The starting design was a 73-residue minibinder that laid two helices against an ATPase from Enterobacterales. Its first helix presented a largely aromatic face to the target, and its second added more packing and several polar contacts. None of these binders was made or assayed, so every structure and binding effect described here is a prediction.

Target sequence: MDIRNKLIQMLEGSGYTQKKVATKTGLSTAVISQYLKGNYNGNIGNVEAALTDFFRREEDRAKHSVVKERFVPTQLATLALALISNTHADGDIGVIYGPAGMGKSMILREYVAQNKGVILIEADPGYTAKVLLQELAARLGVKKTGNIHELSEECIQALTGTGWVVLVDEAELLPYRALEVLRRIHDRSGVSIVLAGMPRLLINLKGSRGEYAQLYSRVGMAMDLATYKDDQSHSDFKMILISLLPDCESVPEEITAAFLKHSKGNYRRMFKLARGVVRSSGINNQGISVGLIERYAGMLIH

Starting binder sequence: MARKMSPANRRKFRQVLRFYRRAQKSFVKFLRDELKNDDLDDEDAKYLAAAIKNAKKNFKKMKRRLRRKFARR

Predicted structure:
């Protein structure tokens, strides 16, 4: 298909106008219009080079968006959701810990989606005790201003008797004082807490002060995701892979094995690998093969 | 009347229980290894002993809850 006909077809579809194409190519709307009509008197080669580069970028964007993360009810996810549900019902503290890329964040978000009375806090390195309280107050719909004591009392009052649960993702990033605040809120309000994070989260909970020791004694269940990989990890991995591949009801074992080998059992790496493989498969109008997977695996260094 | 599990539900119950038992054992092992630390003071030792006791108690409670859940199906 020549470049002009391809542009005409794109403009007939939704989402593109001559103005949008001009913006994304650096060409004027007038140049685009003249090129389409066949009466552009300038350097047609420059226009077509810009359009070719634009088509490549948009095809890359479209292929990238074909592979989307979705919640998959793997056995691991089912077990983790059951831990969260039991902690929620008991008014306890629960811990889910393990290496990055095991799907902890997706599991927490799914619990939020399926249940009421759930607050999700996603920690980052910038969290202080005050930031934690402000995020919690915002989700409770209470006063977000005041010192740490005033914010804590507002949150405790709002949480008392609710039977709610607070889920904290990346909890190992919370400073000592923020974990202390969470313990106090739990003790005073009876709210359930689930902490999810890297294995160092257990070491942080032990801490160098007695208050961490007290938090540790309130942990009812802890789930070590690393203990899972000896059982059903292949079956779970296959379920996730099928969900990532377009129009796929089953995957040949050799393809599953290649994805498993080169993702090293890491779901984040598998997502990146699947995204590149699906995009390349679509561009080259070829099926997914072990060879294609291996070529893209060599490009995934991080 | 006594609660009974179907054969299919019994298999699912055992699968779920095995994963939770493994997780509980991993957590208890971590706590016990920390109890062997020569630098541990008496307060921390009480804390770790309480944590081990609670982990075992809560596993028994979770097991009982799971058994009831699978017996109804």

On helix 1, Val16, Phe19 and Tyr20 gathered around the target's Leu79, while Phe27, Phe30 and Leu31 met the target's Tyr216. On helix 2, Lys61 and Arg65 both paired with the target's Asp90. Throughout, residues numbered 75 or higher are the target's, and the rest are the binder's.

Trial 1 swapped Arg18 to Lys and came out level with the start in the prediction. The arginine had no lasting contact, and the lysine only grazed the target's Asp230, so little changed at the interface. The start remained the running best.

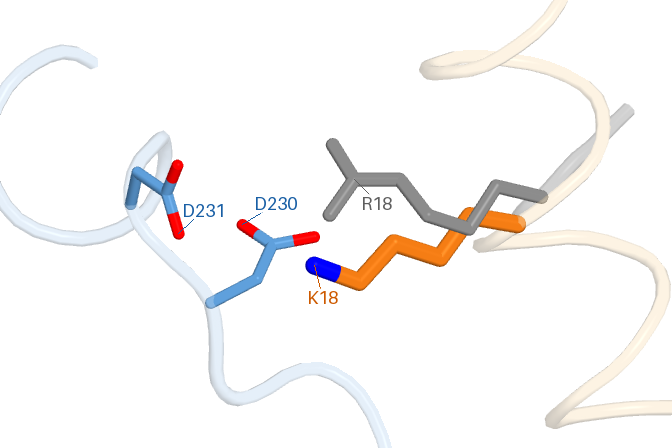
Arg18 to Lys, with the old side chain in gray, the new one in orange, and the target's Asp230 and Asp231 in blue. Only one of the repeated predictions is pictured each time, with dashes for its possible hydrogen bonds; only those that persist from model to model count as bonds in the text.

In trial 2, Phe27 to His underperformed in silico. The phenyl ring had nestled among the target's Leu202, Tyr216, Val219 and Ala222. A smaller, more polar ring may have served that hydrophobic patch less well, but the variant could not be placed reliably enough to tell.

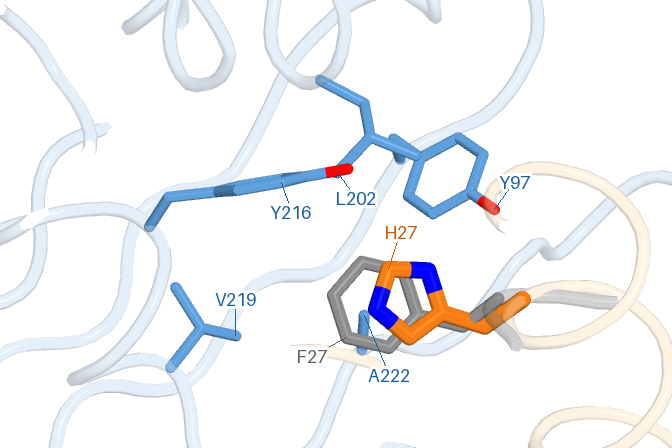
Phe27 to His beside the target's Leu202, Tyr216, Val219 and Ala222.

Trial 3 combined Tyr20 to Asp, Lys61 to Glu and Arg65 to His, and came out behind in the prediction. Tyr20 had covered the target's Leu79, Leu83 and Met221 and hydrogen-bonded to the Leu79 backbone, while both basic residues had formed salt bridges with Asp90. The new binding mode was uncertain. A carboxylate on hydrophobic surface and lost charge pairing are both plausible costs, but they could not be separated.

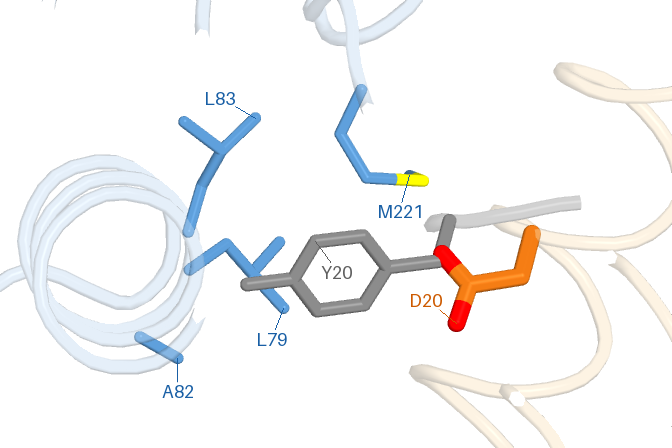
Tyr20 to Asp, overlaid on the earlier design's pose, with the target's Leu79, Ala82, Leu83 and Met221.

Leu31 to Phe, in trial 4, underperformed the start in silico. The leucine had rested on the target's Tyr216. Perhaps a larger, rigid ring fitted poorly there, though no dependable model of this variant emerged.

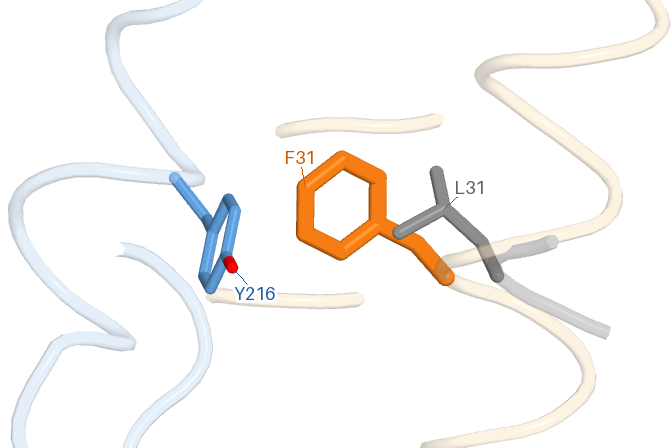
Leu31 to Phe next to the target's Tyr216.

Trial 5 took Ala23 to Leu and fell behind in the prediction. The alanine had only brushed the target's Ala222, Met223, Asp224 and Thr227. The leucine's placement was unresolved, but a branched, purely hydrophobic side chain may be a poor match for this partly polar spot.

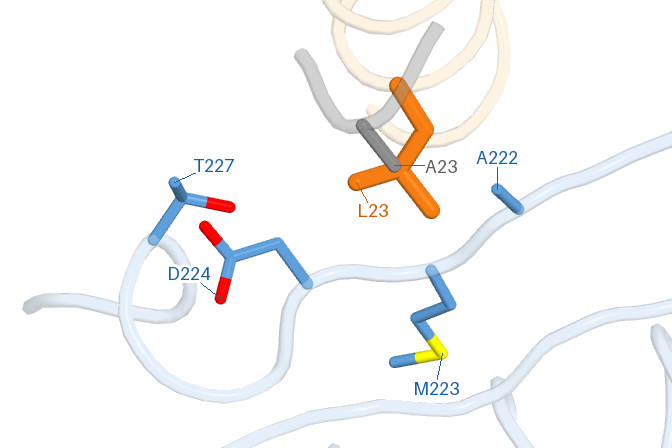
Ala23 to Leu near the target's Ala222, Met223, Asp224 and Thr227.

Trial 6 brought together Glu34 to Met, Tyr47 to Glu and Lys61 to Arg, and outperformed the start in silico. Position 34 traded a salt bridge with the target's Lys206 for packing against Tyr216. Tyr47 had lain across Ala213, Gln214 and Ser217; the glutamate still touched the latter two, hydrogen-bonded to Ser217 and formed a salt bridge with Arg218. Arg61 preserved the pairing with Asp90, and the binder's Ala51 gained contact with Ser217. The new charge pair and hydrophobic packing may both have helped, but no swap was tested alone. All three were carried into the new running best.

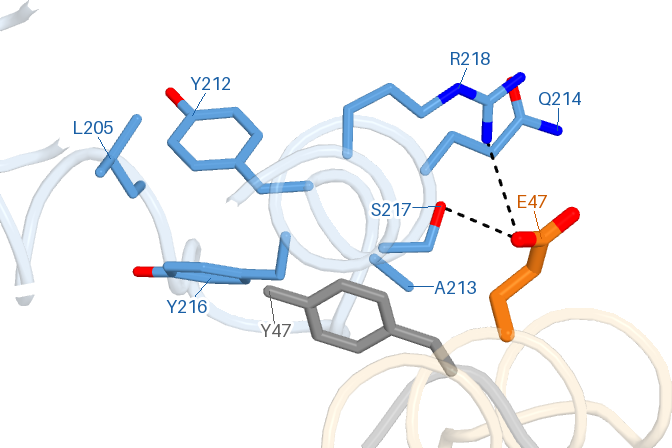
Tyr47 to Glu with the target's Ala213, Gln214, Ser217 and Arg218.

With Phe19 to Trp, Tyr20 to Asp and Phe27 to Ile, trial 7 came out far behind the running best in the prediction. Phe19 and Tyr20 had shared the target's Leu79 and Met223, and Phe27 had sat against Tyr216, Val219 and Ala222. Disturbing both aromatic clusters at once was probably costly, although without a trustworthy pose the new contacts were unknown.

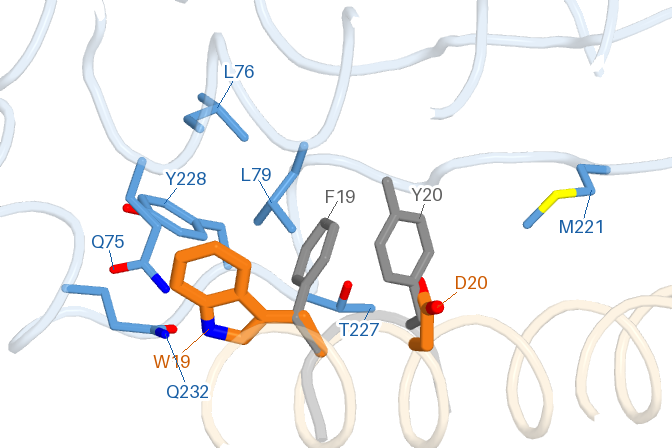
Phe19 to Trp and Tyr20 to Asp, overlaid on the earlier design's pose, with the target's Leu79, Met221, Thr227 and Tyr228.

Trial 8 repeated Phe27 to His, now on the trial 6 design, and outperformed it in silico by a wide margin. The histidine kept the packing against the target's Tyr216 and Val219, gave up Ala222, and added hydrogen bonds to Tyr216 and the Val219 backbone. Elsewhere, the binder's Tyr20 gained packing and a backbone hydrogen bond at Leu83, and Leu48 reached Ser217, while Glu47 and Asn58 shed some contacts.

An imidazole can both pack and hydrogen-bond, but hydrogen bonds need precise geometry. Since the same swap had hurt the starting design, the trial 6 swaps may have seated the binder so that those bonds could form. His27 was kept.

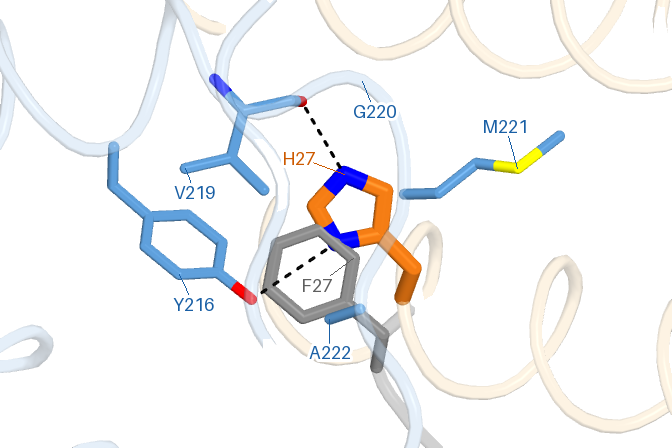
Phe27 to His with the target's Tyr216, Val219, Gly220 and Ala222.

In trial 9, Leu48 to Tyr underperformed badly in silico. The leucine had touched the target's Ala213 and Ser217, whereas the tyrosine met only Ala213. The binder also lost Phe30's contact with Leu202, Met34's with Tyr216, and Asn37's hydrogen bond to the Ser208 backbone, suggesting that the bulky ring displaced this end of the binder.

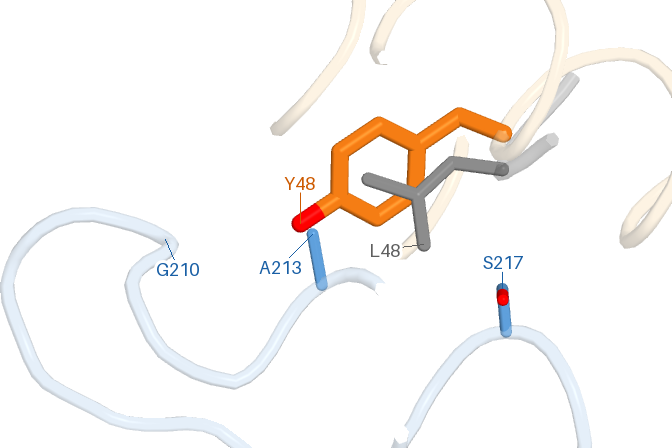
Leu48 to Tyr near the target's Gly210, Ala213 and Ser217.

Phe30 to Trp, Ala55 to Thr and Met62 to Ile made up trial 10, which landed far behind in the prediction. Phe30 had lain against the target's Leu202, Lys206 and Tyr216, and Met62 against Asn86 and Met221; Ala55 had no consistent partner. No reliable complex emerged. The larger indole might have crowded its site, and beta-branched threonine and isoleucine tend to suit helices less well than the residues they replaced.

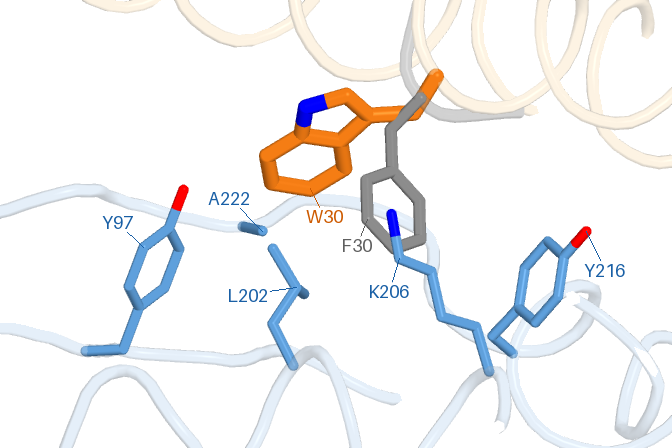
Phe30 to Trp among the target's Leu202, Lys206 and Tyr216.

Trial 11 changed Asp44 to Lys, Asn58 to Gln and Phe59 to Leu, and greatly underperformed the running best in silico. Position 44 left the target's Ala213 for a hydrogen bond to the Arg209 backbone. Gln58 still touched Gly220 but hydrogen-bonded to Asp92 in place of that glycine's backbone, and position 59 skimmed Met221 as before. The binder's Asn37 lost its bond to Ser208, and Arg61 its packing against Asp90. These mixed changes did not clearly explain so large a drop.

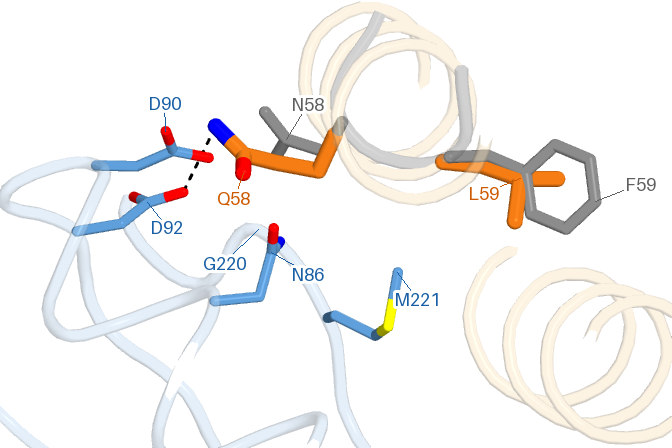
Asn58 to Gln and Phe59 to Leu with the target's Asp90, Asp92, Gly220 and Met221.

Ala23 to Gln came out ahead in the prediction in trial 12. Where alanine had scarcely reached the target's Ala222, glutamine lay along Met223 and hydrogen-bonded to Thr227 and the Asp224 backbone. The binder's Asn58 regained packing against Gly220, while Tyr20 lost its packing against Leu83. Glutamine's amide probably satisfied polar groups that leucine could not, although leucine had been tried on a different background. Gln23 joined the running best.

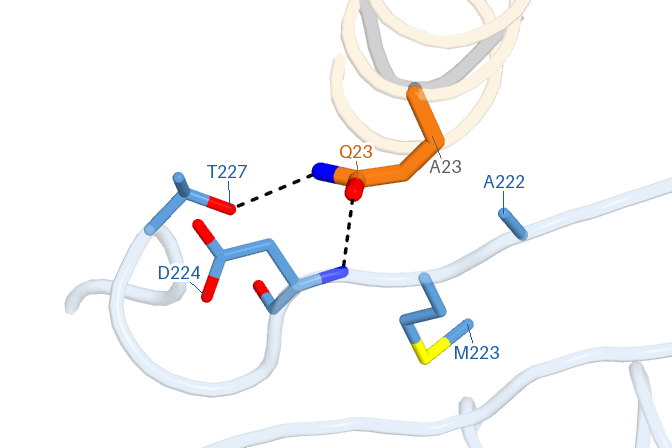
Ala23 to Gln beside the target's Ala222, Met223, Asp224 and Thr227.

Trial 13, Asp44 to Asn, matched the running best in silico and was not kept. The amide stayed against the target's Ala213 but lost the hydrogen bond to Gln214, so neither that bond nor the negative charge seemed essential.

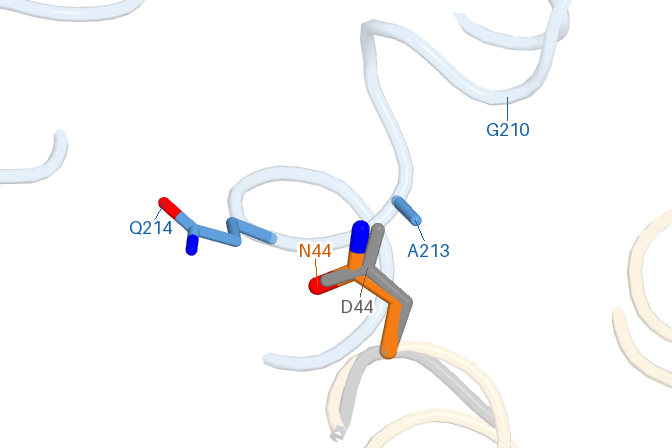
Asp44 to Asn near the target's Gly210, Ala213 and Gln214.

Swapping Phe70 to Tyr in trial 14 left the prediction essentially unchanged. The phenylalanine had no stable contact, the tyrosine just reached the target's Gln75, and the binder's Asn37 slipped off Arg209. The position looked peripheral, and Phe70 stayed.

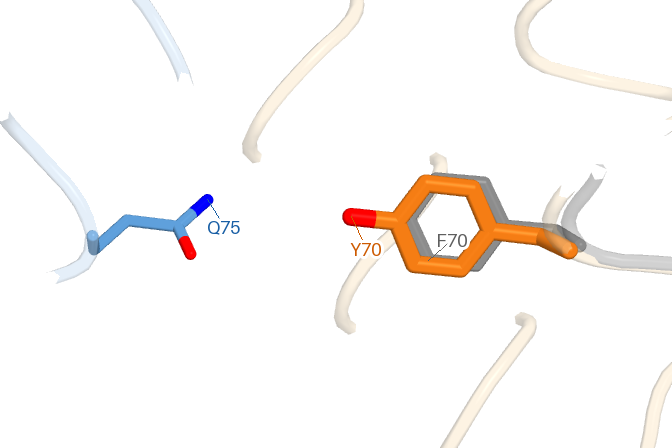
Phe70 to Tyr with the target's Gln75.

Trial 15 returned to Leu48 to Tyr, with Gln23 now present, and came out far behind in the prediction. Position 48 again kept the target's Ala213 and lost Ser217, and the same contacts of Phe30, Met34 and Asn37 disappeared. New packing between the binder's Tyr20 and Ala82 evidently did not compensate, which strengthened the case that tyrosine was too bulky here.

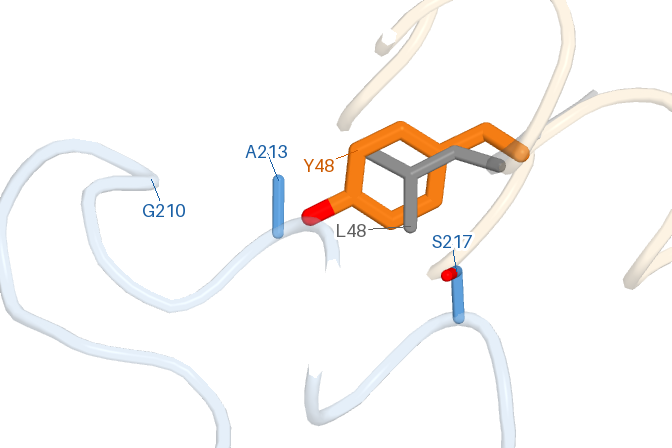
Leu48 to Tyr beside the target's Gly210, Ala213 and Ser217.

In trial 16, Phe30 to Asn ran about even with the running best in silico. The asparagine lost the target's Leu202 but still touched Lys206 and Tyr216 and hydrogen-bonded to both, while the binder's Asp39 lost contact with Arg209. Polar bonds apparently made up for the missing ring, but the swap was not adopted.

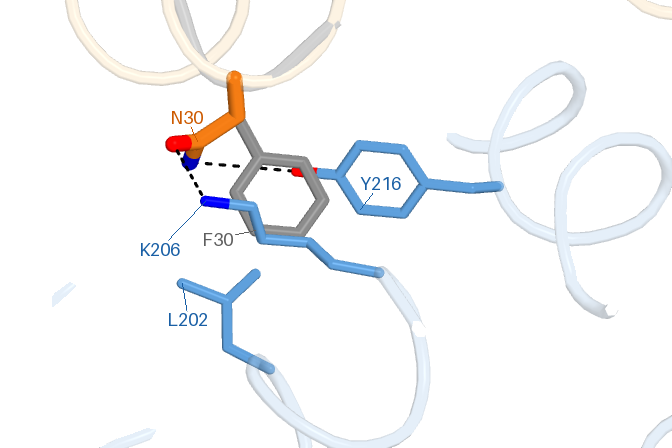
Phe30 to Asn with the target's Leu202, Lys206 and Tyr216.

The best design overall was that of trial 12, which came out far ahead of the start in the prediction and had a confidently modelled interface. It carried Ala23 to Gln, Phe27 to His, Glu34 to Met, Tyr47 to Glu and Lys61 to Arg.

Final binder sequence: MARKMSPANRRKFRQVLRFYRRQQKSHVKFLRDMLKNDDLDDEDAKELAAAIKNAKKNFKRMKRRLRRKFARR

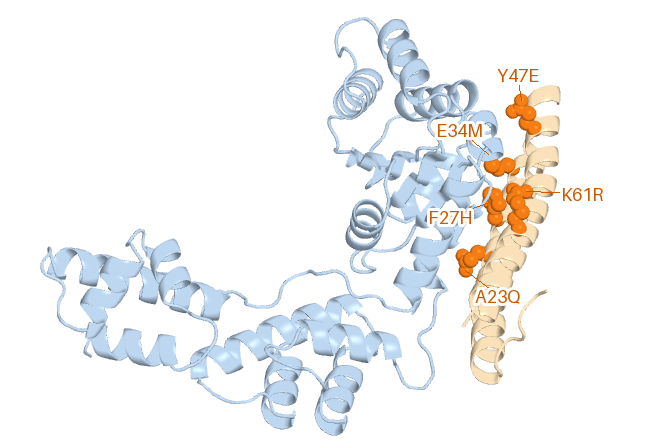
The whole final complex, with the target in pale blue, the binder in pale orange, and the side chains that differ from the start as orange spheres.

Against this target, the predictions favored two hydrophobic patches supported by well-placed hydrogen bonds. The binder's Val16, Phe19 and Tyr20 covered the area around the target's Leu79, while Phe30, Leu31 and Met34 surrounded Tyr216, with asparagine a workable alternative at 30. Between them, side chains that both packed and hydrogen-bonded did best: glutamine at 23 and histidine at 27, the latter only once Met34, Glu47 and Arg61 were present. On helix 2, the favored design matched the target's charges, setting Glu47 against Arg218 and Arg61 and Arg65 against Asp90, while Leu48 and Met62 supplied aliphatic packing.

The predictions argued against replacing the leucines at 31 and 48 with aromatic rings, and against leucine at 23. Acidic residues at 20 and 61 also looked worth avoiding, though they were seen only alongside other swaps. Conservative changes at the peripheral positions 18 and 70 offered no predicted gain.